# Design review: a minibinder for an uncharacterized phage P2 protein

The target is the uncharacterized 12.9 kDa protein in the GpA 3' region of Escherichia phage P2, possibly one domain of it.

Target sequence: MMAKIHEVKLHAKYFDLVLEGKKRAEFRKKDRNYERGDTLILHEWVQGVFTGRKVEARITDVTDLSDWLEDYVLLHRILGEILPLTVKLAVSSTFFINLRRRTVAIYLL

The site spans strands, loops and a short helical stretch. Target Ala25, Phe27, Leu65, Trp68, Leu69 and Leu74 offer nonpolar surface. Its charged residues include the basic Lys9, Lys13, Arg24 and Lys29 and the acidic Asp61 and Glu70.

The starting binder has 65 residues and three helices: SSPLFRALARLFPDYNDEMFMALVNQALEEEDEEEPDPEVRRRKRERILRRFYELWAAIKKARAQ

Predicted structure:
């Protein structure tokens, strides 16, 4: 069985809490087969519109609460690598070509 | 406490009430968005919120042991 990618919405008012490490879990309906090791992509959403912000996470624990709490599961997840927003670190394309050292480079947006 | 709540306690070692309620409030808002009938929505919200409070109380109790 291959690891799955789940794309879910996250209301904008909780998005900063996720980034700050103050919200590290998700109560979600058991409407899909969440499994440990799956990828969870949280898309920021407000008032019917996706803002374009998103964050990738790996599901580290799935607790099935459906017998206790109306078909809910509790997901714990750890955020993937969050790249700093700096184009000046990535200004040299030569460094990109030589990234065998696993150095993370980002583009300033 | 039960093995379930002890396992959950290990997942929430440093949460305070406010942090846990952020998880709860997101879930309740999604429930509210899916239910157009105000009376059904209100009753569902009350029922689910009560279960979340019971869950949090049990987790905190398991953490303290």
């Amino acid at each position: 069985m291959m690891a799955k990618i789940h794309e879910v919405k996250l209301h904008a008012k909780y998005f900063d809490l996720v980034l700050e490490g103050k919200k590290r879990a998700e109560f979600r309906k058991k409407d899909r087969n969440y499994e440990r090791g799956d990828t969870l992509i949280l898309h920021e959403w407000v008032q019917g519109v996706f803002t374009g912000r998103k964050v990738e996470a790996r599901i580290t624990d799935v607790t099935d609460l459906s017998d206790w709490l109306e078909d809910y599961v509790l997901l714990h997840r750890i955020l993937g690598e969050i790249l700093p927003l700096t184009v000046k670190l990535a200004v040299s394309s030569t460094f990109f070509i030589n990234l065998r050292r696993r150095t993370v480079a980002i583009y300033l947006l | 406490s039960s093995p379930l709540f002890r396992a959950l306690a290990r997942l929430f070692p440093d949460y305070n009430d406010e942090m846990f309620m952020a998880l709860v409030n997101q879930a309740l808002e999604e429930e509210d968005e899916e239910e157009p009938d105000p009376e059904v929505r209100r009753r569902k919200r009350e029922r689910i919120l009560r279960r979340f409070y019971e869950l949090w109380a049990a987790i905190k109790k398991a953490r303290a042991q």

All structures and binding effects described here are predicted by computation, and none has been measured experimentally.

## 1. E33D/L55M

E33D/L55M is predicted to be neutral. The shorter binder Asp33 keeps glutamate's salt bridge to target Lys9 and contact with Trp45, and adds a hydrogen bond to His11. Binder Met55 lies against target Phe27 and Trp68, as leucine does, and also reaches Leu65. Elsewhere, binder Arg47 loses its salt bridge to target Glu70. The starting sequence remains the working design.

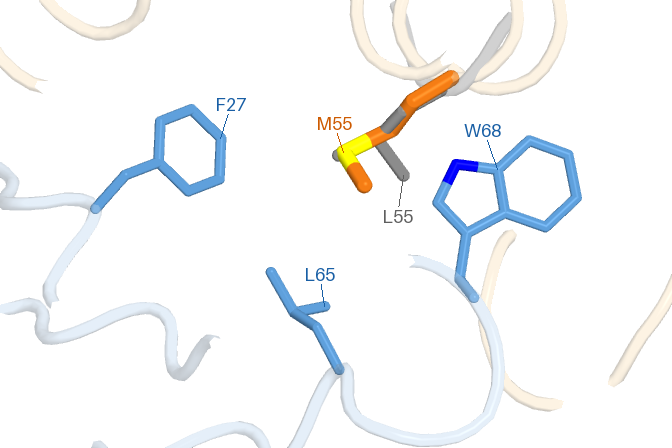
L55M beside target Phe27, Leu65 and Trp68, with the old side chain gray, the new one orange and target residues blue. These views use one predicted model apiece and draw its polar contacts as dashes; the text follows the consensus of the predictions, so the two can differ.

## 2. F12M/A22N

With F12M/A22N, predicted affinity rises slightly. In the loop after helix 1, binder Met12 preserves phenylalanine's contacts with target Leu74 and His76. On helix 2, Asn22 rests against target Leu17, which alanine only grazes. That longer reach may help, but the replacements are not tested separately. Both enter the working design.

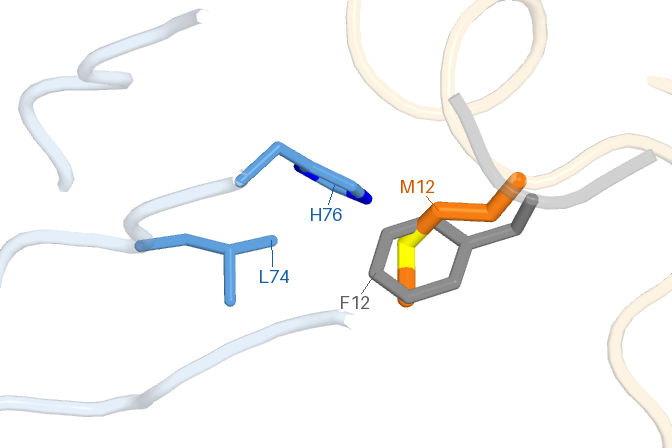
F12M beside target Leu74 and His76.

## 3. M19N/F52E

Predicted affinity falls sharply with M19N/F52E. In the working design, Met19 on helix 2 only skims target Lys22 and Arg24, while Phe52 on helix 3 sits against target Phe27 and Leu69. The variant cannot be placed reliably on the target, so its contacts are unknown. Putting a carboxylate against nonpolar side chains is a plausible cause, although Asn19 may contribute. Neither replacement is kept.

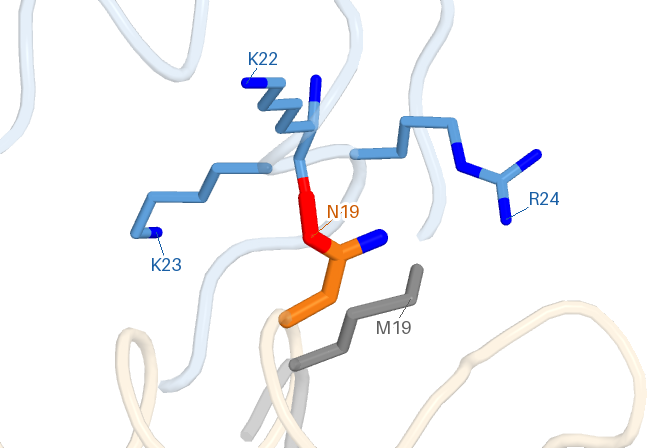
M19N near target Lys22, Lys23 and Arg24.

## 4. M19E/E33D/L55M

M19E/E33D/L55M is predicted to be beneficial. Binder Glu19 turns methionine's marginal contact into a salt bridge with target Arg24. Binder Asp33 holds target Lys9 and gains His11 but leaves Trp45, while binder Met55 again adds target Leu65. Since E33D/L55M is neutral in variant 1, the new charge pair is the likeliest explanation, though the backgrounds differ. All three replacements join the working design.

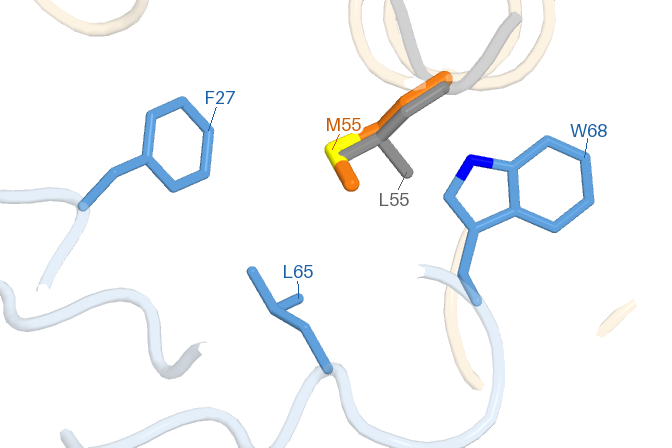
L55M with target Phe27, Leu65 and Trp68.

## 5. A7K/E29D

A7K/E29D leaves predicted affinity about the same. On helix 1, where alanine makes no lasting contact, binder Lys7 forms a salt bridge with target Asp61 and a hydrogen bond to Thr63. On helix 2, Asp29 trades glutamate's hydrogen bond to target His11 for one to Tyr14 and a salt bridge with Lys13. The contacts do not explain why these complementary charges bring no gain. The working design stands.

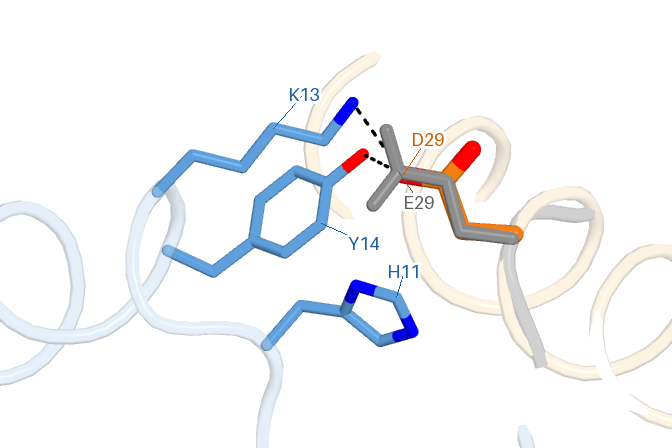
E29D near target His11, Lys13 and Tyr14.

## 6. F5I/A7K/L23M/E31L

Predicted affinity is essentially unchanged by F5I/A7K/L23M/E31L. Binder Ile5 inherits phenylalanine's contact with target Trp68, and binder Met23 inherits leucine's with target Lys23, Ala25 and Phe27. Binder Lys7 again pairs with target Asp61, but binder Leu31 cannot make glutamate's salt bridge to target Lys29 or hydrogen bond to Tyr72. Gains and losses may cancel, and the variant is set aside.

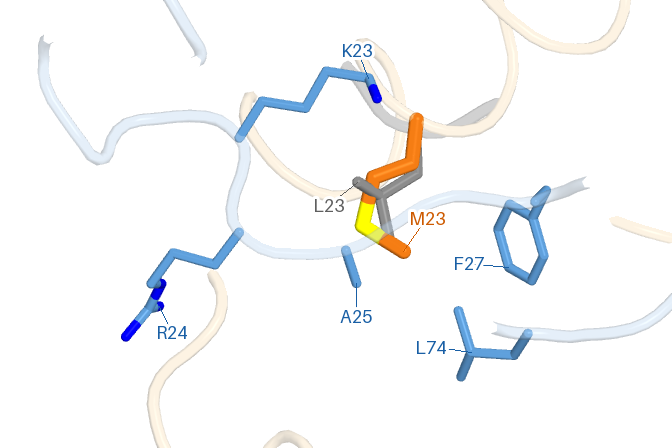
L23M among target Lys23, Arg24, Ala25, Phe27 and Leu74.

## 7. L23M/E54G

The pair L23M/E54G is predicted to be neutral. Binder Met23 stays against target Ala25 and Phe27 but lacks leucine's contact with Lys23. On helix 3, Gly54 gives up most of glutamate's contact with target Trp68, suggesting that this side chain contributes little. Neither replacement is carried forward.

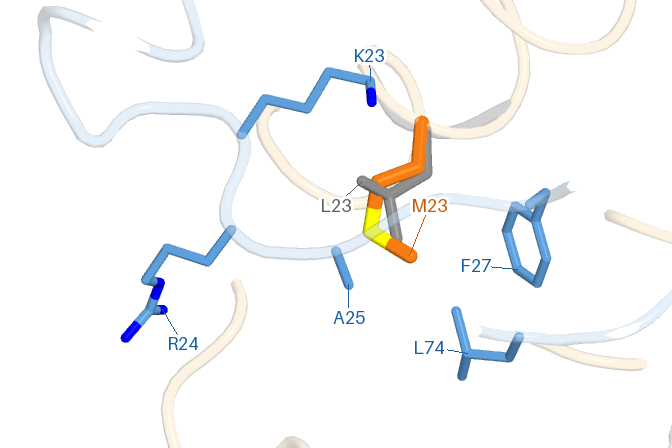
L23M with target Lys23, Arg24, Ala25, Phe27 and Leu74.

## 8. F5I/E29D/E31L/R51P

With F5I/E29D/E31L/R51P, predicted affinity holds level. Binder Ile5 still meets target Trp68, and binder Asp29 engages target Lys13 and Tyr14, while binder Leu31 forfeits the polar links to target Lys29 and Tyr72. On helix 3, Pro51 retains arginine's contact with target Leu69 but loses its packing and hydrogen bonds with Trp68. Proline usually strains a helix, so this tolerance deserves caution. The working design is unchanged.

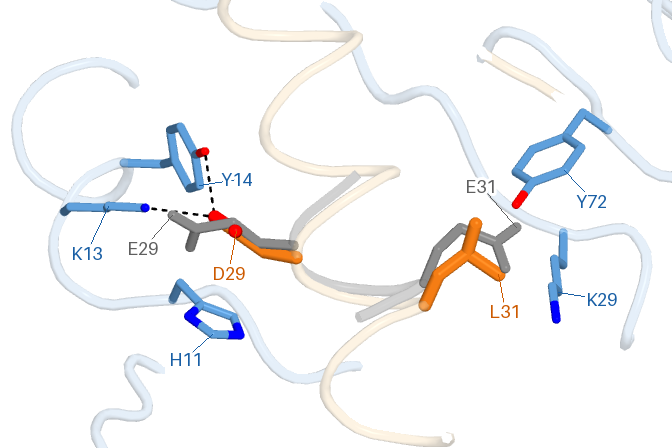
E29D/E31L with target His11, Lys13, Tyr14, Lys29 and Tyr72.

## 9. I48D/R51L

I48D/R51L makes little difference to predicted affinity. On helix 3, Asp48 touches target Leu69 as isoleucine does. Binder Leu51 keeps contact with target Trp68 and Leu69, along with the hydrogen bond from its own backbone, but loses arginine's side-chain bond to the Trp68 backbone. Both positions appear permissive, and neither replacement is adopted.

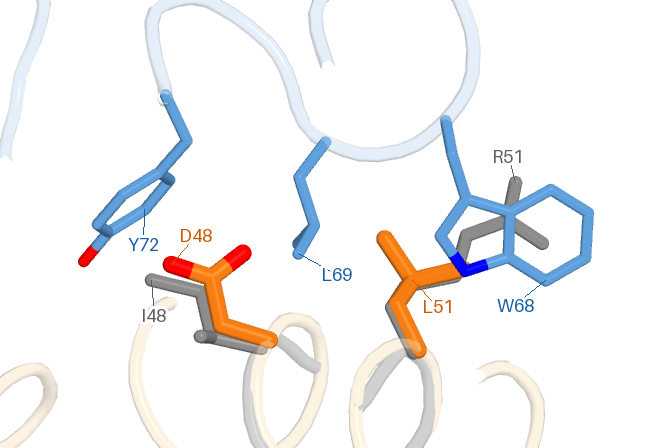
I48D/R51L near target Trp68, Leu69 and Tyr72.

## 10. F5I/A7K/L23M/E29D

Predicted affinity is slightly higher with F5I/A7K/L23M/E29D. Binder Ile5 and Met23 maintain their predecessors' contacts. Binder Lys7 adds links to target Asp61 and Thr63, and binder Asp29 adds polar links to target Lys13 and Tyr14. Unlike variants 6 and 8, this one also preserves binder Glu31 and its salt bridge. Each replacement has already appeared in neutral variants, so small effects may be accumulating. All four pass into the working design.

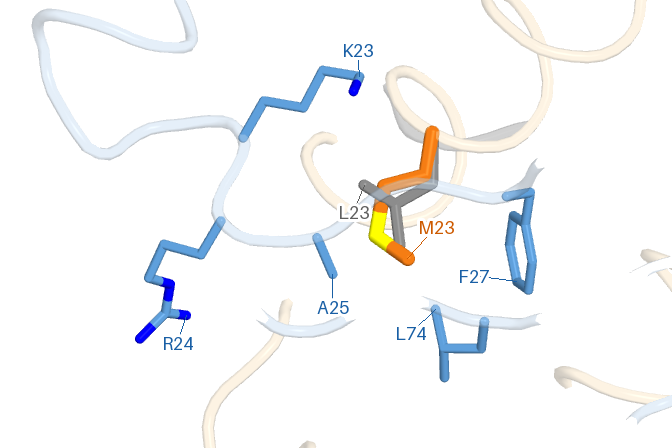
L23M beside target Lys23, Arg24, Ala25, Phe27 and Leu74.

## 11. L4Y/K7T/F20I/D29Y

L4Y/K7T/F20I/D29Y is predicted to be strongly deleterious. On helix 1, Tyr4 loses leucine's contact with target Leu65, and Thr7 loses lysine's links to target Asp61 and Thr63. On helix 2, Ile20 scarcely reaches target Phe27, which the aromatic ring rests against. Binder Tyr29 remains beside target His11 and Tyr14 without aspartate's salt bridge or hydrogen bond. Packing and charge pairing erode together, so no single cause can be assigned. The variant is dropped.

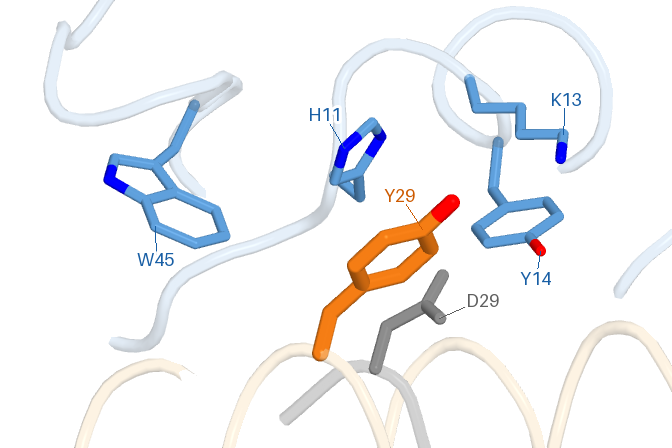
D29Y near target His11, Lys13, Tyr14 and Trp45.

## 12. K7T/Q26M/E30Q/R47Y

Predicted affinity is lower with K7T/Q26M/E30Q/R47Y. The uncharged binder Thr7, Gln30 and Tyr47 lose salt bridges to target Asp61, Lys9 and Glu70, respectively. On helix 2, Met26 still lies against target Tyr14 and Lys23 but lacks the amide that hydrogen bonds to target Lys23 and Glu26. The combined loss of polar partners probably accounts for the decline. The working design stays as it is.

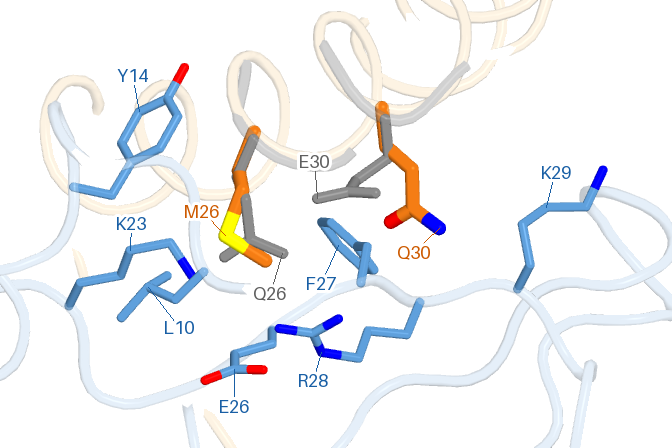
Q26M/E30Q with target Leu10, Tyr14, Lys23, Glu26, Phe27, Arg28 and Lys29.

## 13. R51K/M55L

R51K/M55L is predicted to be neutral. Binder Lys51 keeps arginine's contact with target Leu69 but lets go of Trp68. Binder Leu55 covers target Phe27 and Trp68 without methionine's reach to Leu65. As variant 1 also suggests, that reach seems to matter little. Neither replacement is retained.

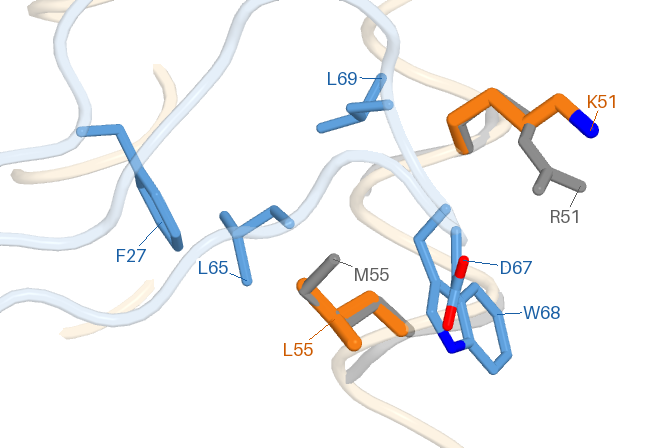
R51K/M55L beside target Phe27, Leu65, Asp67, Trp68 and Leu69.

## 14. R51K/E54A/M55L

Predicted affinity hardly moves with R51K/E54A/M55L. Binder Lys51 makes less contact with target Trp68 than arginine does, but here pairs with Glu70. Binder Ala54, like the glutamate it replaces, only brushes target Trp68, and binder Leu55 again misses target Leu65. Position 54 still looks peripheral, and the working design stands.

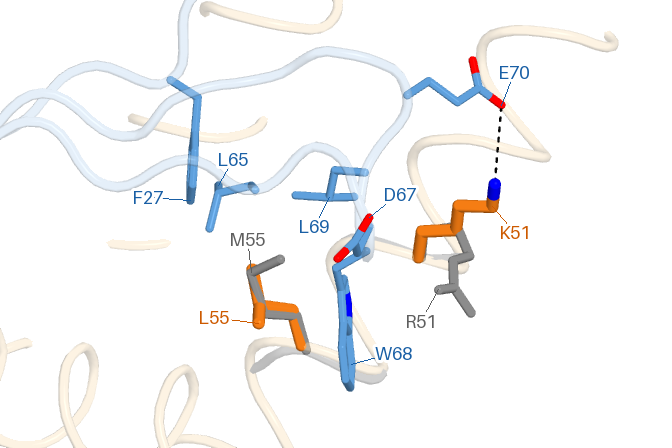
R51K/M55L with target Phe27, Leu65, Asp67, Trp68, Leu69 and Glu70.

## 15. R51L/M55L

R51L/M55L yields about the same predicted affinity. Binder Leu51 retains contact with target Leu69 and a backbone hydrogen bond to Trp68, while shedding arginine's side-chain interactions with that tryptophan. Binder Leu55 keeps target Phe27 and Trp68 but not Leu65. A positive charge at position 51 appears unnecessary. The variant is not adopted.

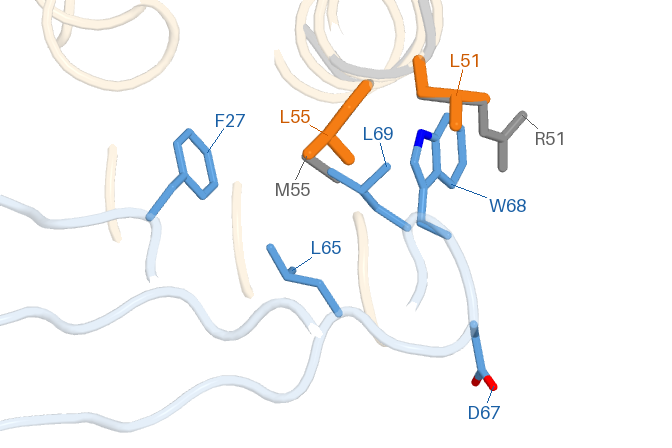
R51L/M55L near target Phe27, Leu65, Asp67, Trp68 and Leu69.

## The best design and what the target wants

Variant 10 is the best overall, carrying F5I/A7K/F12M/M19E/A22N/L23M/E29D/E33D/L55M. Its predicted affinity is far higher than the starting binder's, and its interface is modelled with confidence.

Final sequence: SSPLIRKLARLMPDYNDEEFMNMVNQALDEEDDEEPDPEVRRRKRERILRRFYEMWAAIKKARAQ

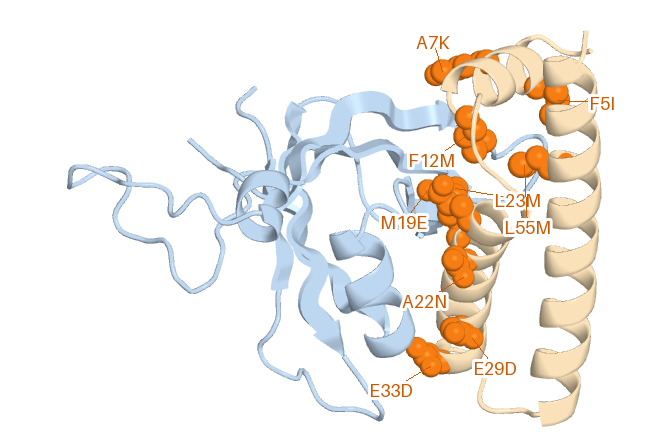
The final complex, with the target pale blue, the binder pale orange and side chains that differ from the start as orange spheres.

The predictions favor nonpolar coverage of target Phe27 and its neighbors by binder Phe20, Met23, Val24, Phe52 and Met55. Leucine and methionine both serve at positions 23 and 55. Leucine at 4 and phenylalanine at 20 and 52 look worth preserving, although each is replaced only in combination.

Around this core, the predictions favor complementary charges, most clearly a glutamate at binder position 19 facing target Arg24. The best design also pairs binder Lys7 with target Asp61, binder Asp29 with target Lys13, and binder Glu30 and Asp33 with target Lys9, while binder Gln26 supplies a hydrogen-bonding amide. Binder positions 48, 51 and 54 tolerate varied side chains. The changes to avoid, on this computed evidence, are placing a charge in the nonpolar core, thinning its aromatic packing, and removing several polar partners at once.